# Side-chain replacements in a minibinder against a bacterial response regulator

Target, a bacterial two-component response regulator (possibly a single domain of it): MNQRAAVIAVVDDDPQVLESLQELLESAGFTPRTFSSGAAFLAVGLSEVDVLITDIGMPDMDGFELQACVEEKHPHISIFLISGRHEKSDRKSSRTEKILRKPFDGHALLESIRRTLATHH

Starting design, a 93-residue minibinder: GLYEEFAAAVEALRELFNENREEFVEALGEEFAEALEEFLERPSLEAFDRINHFFLEKAYLFFHYPNPAPLRELVKQALERFRRLRELRRRIQ

Structure prediction before any mutation:
């Protein structure tokens, strides 16, 4: 059994989303790391991250662009993309089945993370 | 002491809720608003742990979608009140 809590990176340009997700993840026993942009996340370090949760609709670097960067260099990181209301993606990615559609709740998100981590052994 | 600080923080949340009950229902739903009202009538550490988790689930969903600025400001203020309570709750343990 691992002795450390899983590290969940969260990328979103909305500080209220970052705060609410950070607290929710902490309450579930995870170690959150929050970032206001994909560039900030990529600049700090990816080596300890188990799961990345990123909003799709971000300015500058969107979630699909971030996913592509992470998959190229760190394919071991599981990635969840959060789609906005009425957001329609015509881009395909290797992780499209991991897109969390609206409406979704924090319970569903936590369960998805737990299932993903269970496959990491 | 910490319990008195916690009680004062509960009062700050009560004032926010009582002044904006209908907006809380609009932003976070009737079920949450009823649960928050029950907590505010009978506060306890255990009841706080439950309502805090419920709030975080609802707030995450709320902030994910666009909402009118007045409702968004209200939920931000609620988040601030819950943050203070969480800080105190951790210290009481």
């Amino acid at each position: 059994m691992n002795q450390r809590a899983a590290v969940i990176a969260v990328v979103d340009d909305d500080p209220q989303v970052l705060e609410s997700l950070q607290e929710l993840l902490e309450s579930a026993g995870f170690t959150p790391r929050t970032f206001s942009s994909g560039a900030a996340f990529l600049a700090v370090g990816l080596s300890e991250v188990d799961v990345l949760i990123t909003d799709i609709g971000m300015p500058d670097m969107d979630g699909f662009e971030l996913q592509a960067c992470v998959e190229e260099k760190h394919p071991h990181i599981s990635i969840f993309l959060i789609s906005g209301r009425h957001e329609k993606s015509d881009r395909k990615s290797s992780r499209t089945e991991k897109i969390l559609r609206k409406p979704f709740d924090g319970h569903a998100l936590l369960e998805s993370i737990r299932r993903t981590l269970a496959t990491h052994h | 002491g910490l319990y008195e600080e916690f009680a004062a923080a509960v009062e700050a949340l009560r004032e926010l809720f009582n002044e904006n009950r209908e907006e809380f229902v609009e932003a976070l739903g009737e079920e949450f608003a009823e649960a928050l009202e029950e907590f505010l009538e009978r506060p306890s550490l255990e009841a706080f742990d439950r309502i805090n988790h419920f709030f975080l689930e609802k707030a995450y969903l709320f902030f994910h979608y666009p909402n009118p600025a007045p409702l968004r400001e209200l939920v931000k203020q609620a988040l601030e009140r819950f943050r203070r309570l969480r800080e105190l709750r951790r210290r009481i343990q």

The site on the target combines a nonpolar patch, including V17, L21, L24 and F104, with a polar stretch containing D14, Q16, E19 and E23. Binder helix 3 lies along the patch, presenting L56, E57, Y60, F63 and H64, with Y65 in the following loop. Binder helix 4 meets the polar stretch with R72, K76, L79, R83 and R86.

All structures and binding effects described here are computed, and none is measured. Each step modifies the running best, which is initially the starting design.

## 1. F63→M

F63→M is expected to reduce affinity sharply. In binder helix 3, F63 rests against target Q16 and V17, while the methionine variant cannot be placed reliably on the target. A flexible chain may be a poor substitute for the broad, rigid ring. The starting design remains the running best.

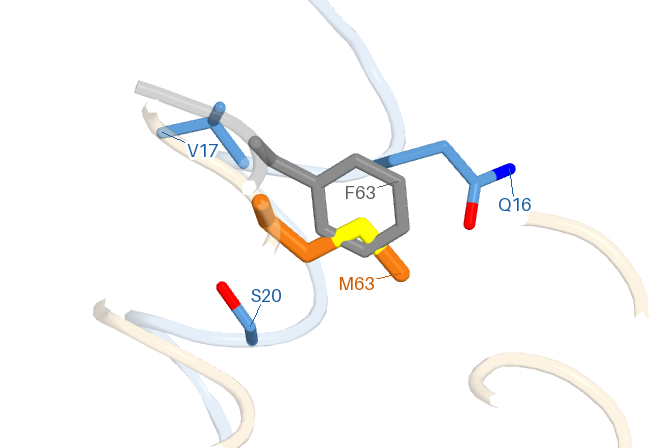
F63→M beside target Q16, V17 and S20, with the old side chain in gray, the new one in orange and target residues in blue. Dashes in these pictures mark polar contacts in a single prediction; the description keeps to bonds found in a majority of the models.

## 2. E57→L

With E57→L, the design is expected to be a weaker binder. The glutamate in helix 3 lies against target G106, and leucine removes its charge. The modelled complex becomes too uncertain to assign new contacts, so the cause is unclear. E57 stays.

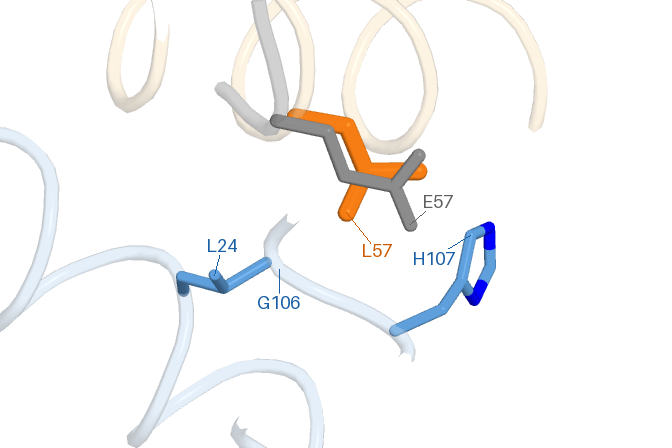
E57→L near target L24, G106 and H107.

## 3. Y60→L

The replacement Y60→L is expected to lower affinity. Y60 reaches from helix 3 to target V17, L21 and F104, and no dependable binding arrangement emerges with leucine. In this version of the interface, the smaller side chain may leave the nonpolar patch underfilled. The running best is unchanged.

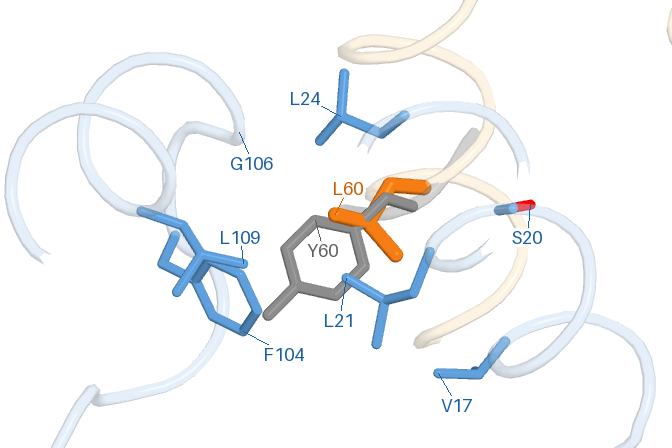
Y60→L among target residues including V17, L21, L24 and F104.

## 4. F63→Y and K76→L

Together, F63→Y and K76→L are expected to make a much weaker binder. Binder F63 contacts target Q16 and V17, and K76 meets the same glutamine from helix 4. The variant adds a hydroxyl to the ring and removes a positive charge, and its position on the target is unresolved. Either replacement could be responsible, and neither is kept.

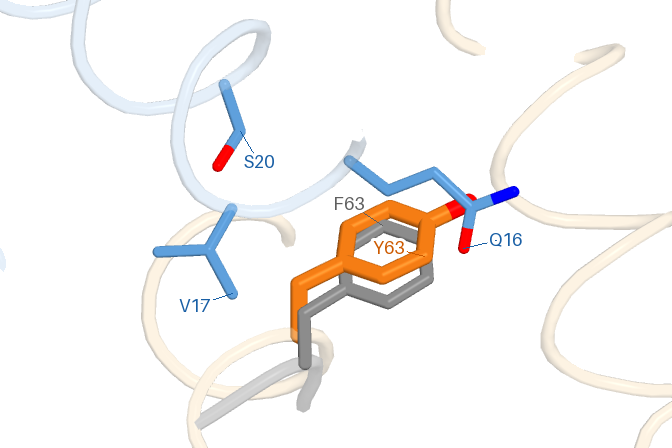
F63→Y with target Q16, V17 and S20.

## 5. R83→Y

A large drop in affinity is expected from R83→Y. The arginine in helix 4 forms a salt bridge with target E19, which neutral tyrosine cannot reproduce. Losing that attraction is a plausible cause, although the variant gives no trustworthy complex to inspect. R83 is retained.

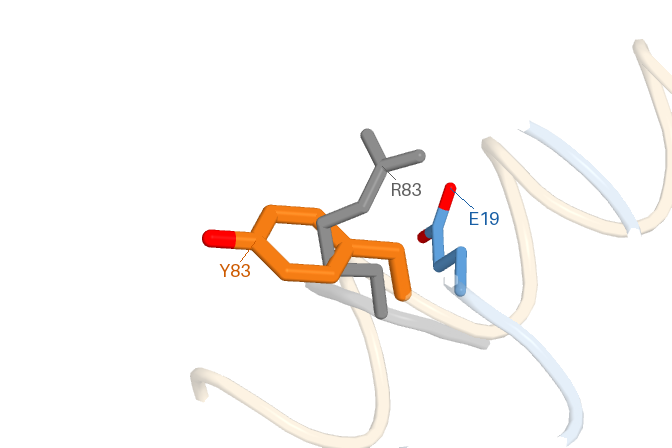
R83→Y opposite target E19.

## 6. L79→R

L79→R is expected to enhance affinity. Leucine at this helix 4 position offers only a nonpolar surface to target E19. Arginine forms a salt bridge with that glutamate, lies against target E19 and E23, and hydrogen-bonds to target Q16 and S20. A long, positive hydrogen-bond donor appears to suit this acidic, polar surface better.

Nearby, binder R83 gains a salt bridge with target E23, while binder R72 loses its hydrogen bond to target Q16 and binder R86 loses its packing against target E23. The variant becomes the running best.

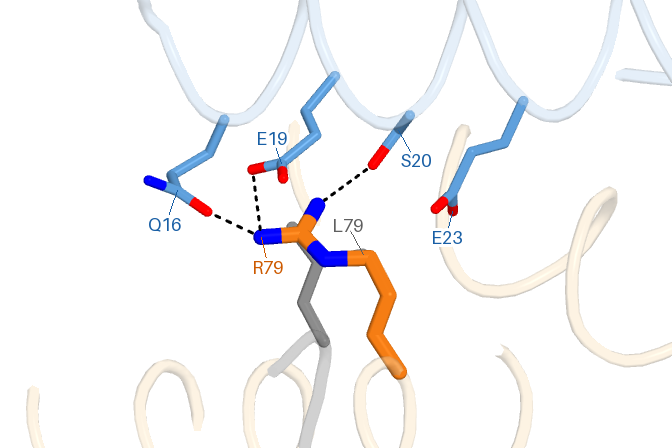
L79→R with target Q16, E19, S20 and E23.

## 7. R83→L

The R83→L variant is expected to be a far weaker binder than the new running best. Binder R83 now pairs with target E19 and E23. Leucine offers these carboxylates neither charge nor hydrogen bonds, and the binder's placement becomes uncertain. Binder R79 apparently cannot cover the loss, and the replacement is dropped.

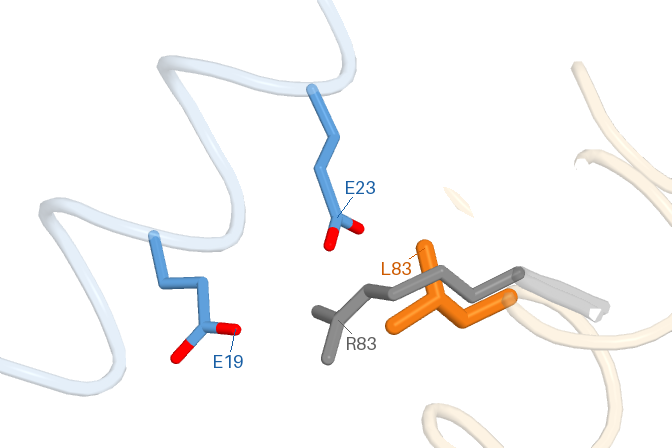
R83→L facing target E19 and E23.

## 8. R83→D

R83→D is expected to reduce affinity severely. Aspartate puts a short, negative side chain where arginine bridges to target E19 and E23. No reliable complex is obtained, but attraction probably gives way to repulsion. The running best keeps R83.

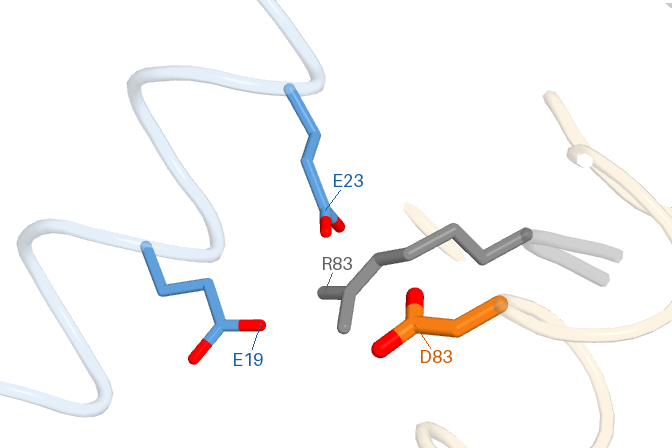
R83→D alongside target E19 and E23.

## 9. K76→H

A weaker binder is expected from K76→H. Lysine lies along target Q16, whereas histidine only grazes it, and binder Y65 also loses contact with target R85. The shorter, stiffer side chain may lack the reach needed from this part of helix 4. K76 stays.

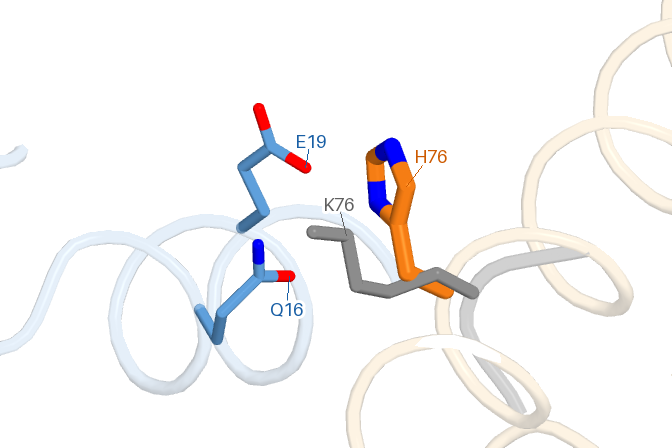
K76→H near target Q16 and E19.

## 10. E57→L and H64→Q

Combining E57→L with H64→Q is expected to enhance affinity greatly. In helix 3, L57 keeps the glutamate's contacts with target G106 and H107 and adds target L24. Binder H64 only brushes target V17 and I82 in the running best, while Q64 hydrogen-bonds to the backbone of target F104. Binder Y60 trades contact with target D105 for target S20, and binder Y65 loses contact with target R85.

Added nonpolar packing and a backbone hydrogen bond could both help. E57→L alone is unfavorable in step 2, before R79 is present, and H64→Q is not tested alone, so the gain belongs to the pair. Both replacements enter the running best.

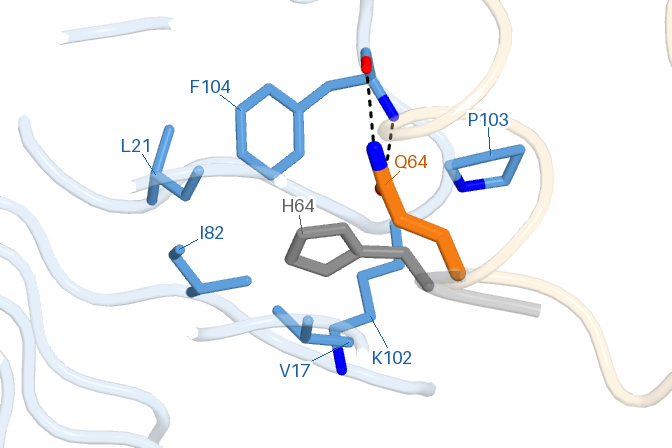
H64→Q among target residues including V17, I82, P103 and F104.

## 11. L56→R and R86→K

With L56→R and R86→K, the design is expected to be a much weaker binder. L56 in helix 3 sits against target E23 and L24, and R86 in helix 4 forms a salt bridge with target E23. The variant has no well-defined binding mode. Arginine may fit badly beside the target leucine, or the shorter lysine may pair less well with the glutamate. These effects cannot be separated, and both replacements are discarded.

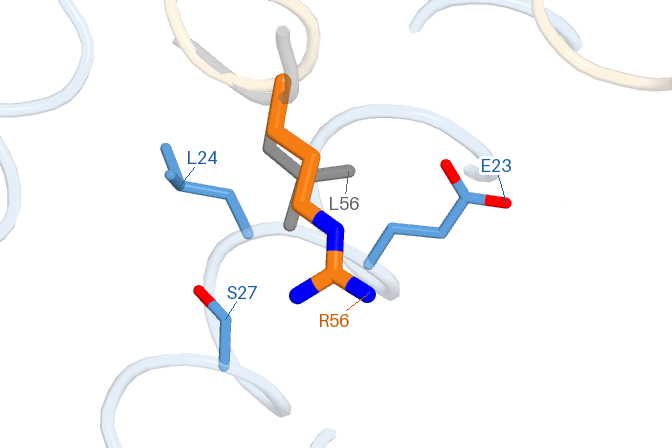
L56→R beside target E23, L24 and S27.

## 12. E80→H

E80→H is expected to leave affinity about the same. Neither side chain at this helix 4 position makes a lasting contact with the target, which probably explains the indifference. The running best keeps E80.

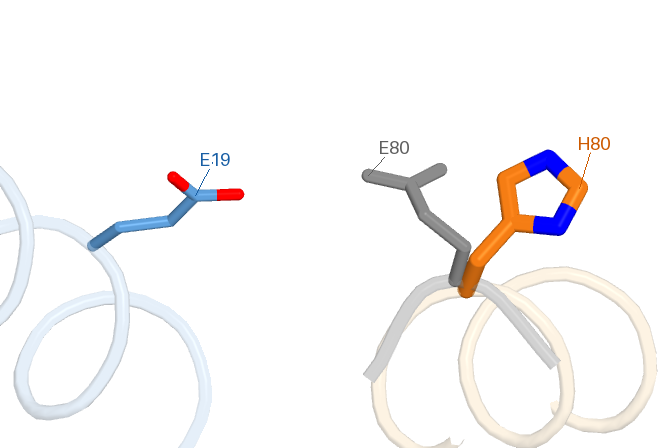
E80→H shown with target E19.

## 13. F63→N and Y65→F

The pair F63→N and Y65→F is expected to reduce affinity substantially. In the running best, binder F63 touches target Q16, and binder Y65 touches target P103 from the loop. The variant's contacts cannot be assigned with confidence. Harm from losing the ring at 63 would agree with step 1, but removing the hydroxyl at 65 may also matter. Neither replacement is carried forward.

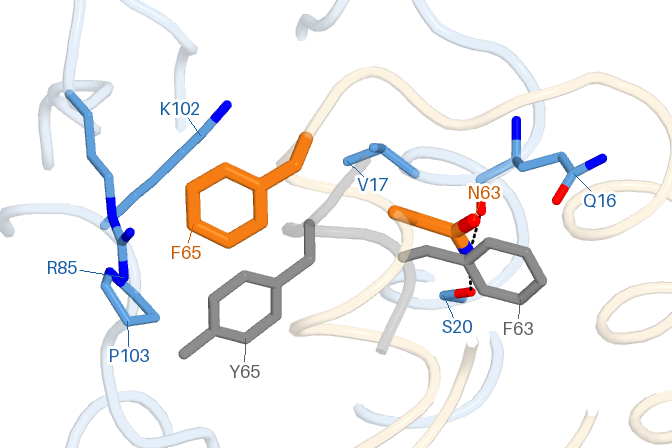
F63→N and Y65→F with target residues including Q16, V17, K102 and P103.

## 14. R83→Y

On the current running best, R83→Y is expected to give a weaker binder. The salt bridges to target E19 and E23 give way to a marginal contact with the latter, and binder R79 loses its hydrogen bond to the backbone of target Q16. The penalty is milder than in step 5, perhaps because the rest of the interface now offers more support. R83 stays.

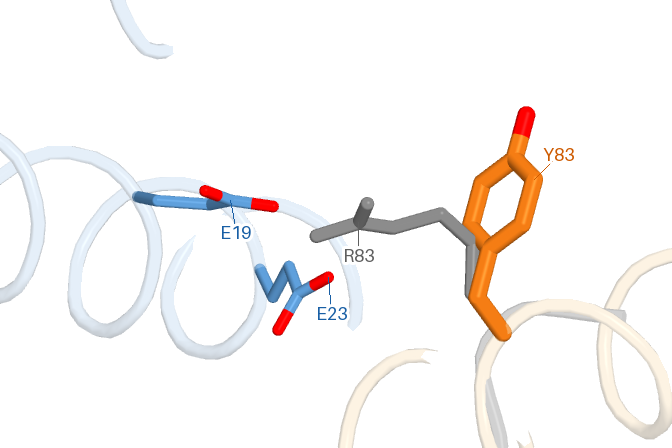
R83→Y opposite target E19 and E23.

## 15. L56→Y

L56→Y is expected to reduce affinity greatly. Tyrosine contacts target E23 and L24 just as leucine does, though binder R79 loses its hydrogen bond to the backbone of target Q16. The bulkier ring may shift how the helices sit, but the contacts do not fully explain so large an effect. L56 is retained.

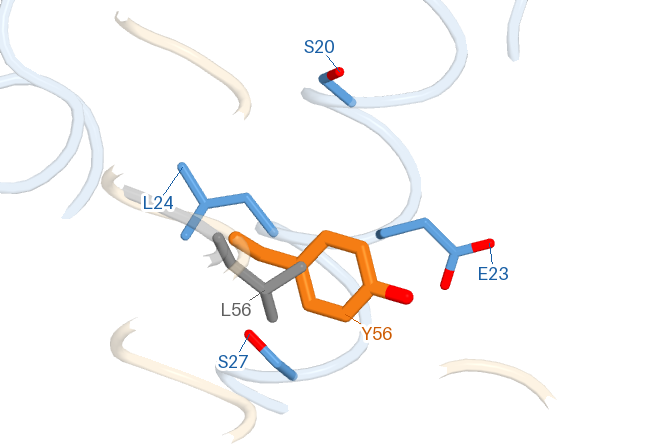
L56→Y near target S20, E23, L24 and S27.

## 16. Y60→L

With Y60→L, the design is expected to be a much stronger binder than the running best. Tyrosine here contacts target S20, L21, L24, F104, G106 and L109, while leucine keeps only target S20, L21 and F104. The contacts alone therefore do not explain the gain.

The same replacement is unfavorable in step 3, before the binder carries L57, Q64 and R79. With those residues in place, a compact aliphatic side chain may let helix 3 settle more comfortably on the nonpolar patch. The variant becomes the running best.

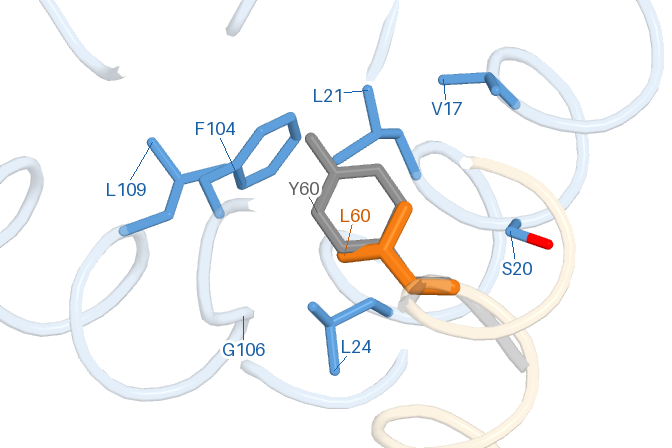
Y60→L among target residues including S20, L21, L24 and F104.

## The final design

The best design overall: GLYEEFAAAVEALRELFNENREEFVEALGEEFAEALEEFLERPSLEAFDRINHFFLLKALLFFQYPNPAPLRELVKQARERFRRLRELRRRIQ

It carries E57→L, Y60→L, H64→Q and L79→R and is expected to be a much stronger binder than the starting design. Its interface is predicted with confidence.

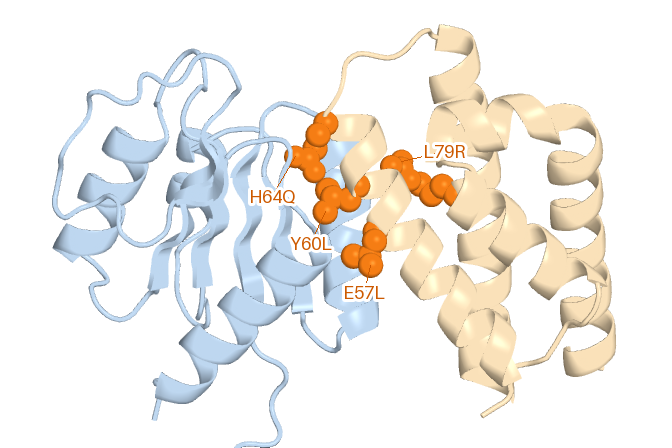
The whole final complex, with the target in pale blue, the binder in pale orange and side chains that differ from the start as orange spheres.

## What this target wants from a binder

Along binder helix 4, the predictions favor long, positive side chains. R79 and R83 pair with target E19 and E23, and R79 also hydrogen-bonds to target Q16 and S20. Binder R86 pairs with target E23, although its contribution is not isolated. At binder position 76, lysine is preferred to histidine against target Q16, while position 80 tolerates either glutamate or histidine.

Along binder helix 3, the predictions favor leucines at 56, 57 and 60, covering the surface around target L21, L24, F104 and G106. These go with phenylalanine at 63 against target Q16 and glutamine at 64 bonded to the backbone of target F104. The leucines at 57 and 60 depend on context: each is unfavorable alone in the starting design, and they are favored only in designs that also carry Q64 and R79.

The predictions argue against neutral or acidic side chains at binder position 83, a bulky ring at 56 and giving up the phenylalanine at 63. Arginine at 56 is also suspect, though it is tested only in a pair.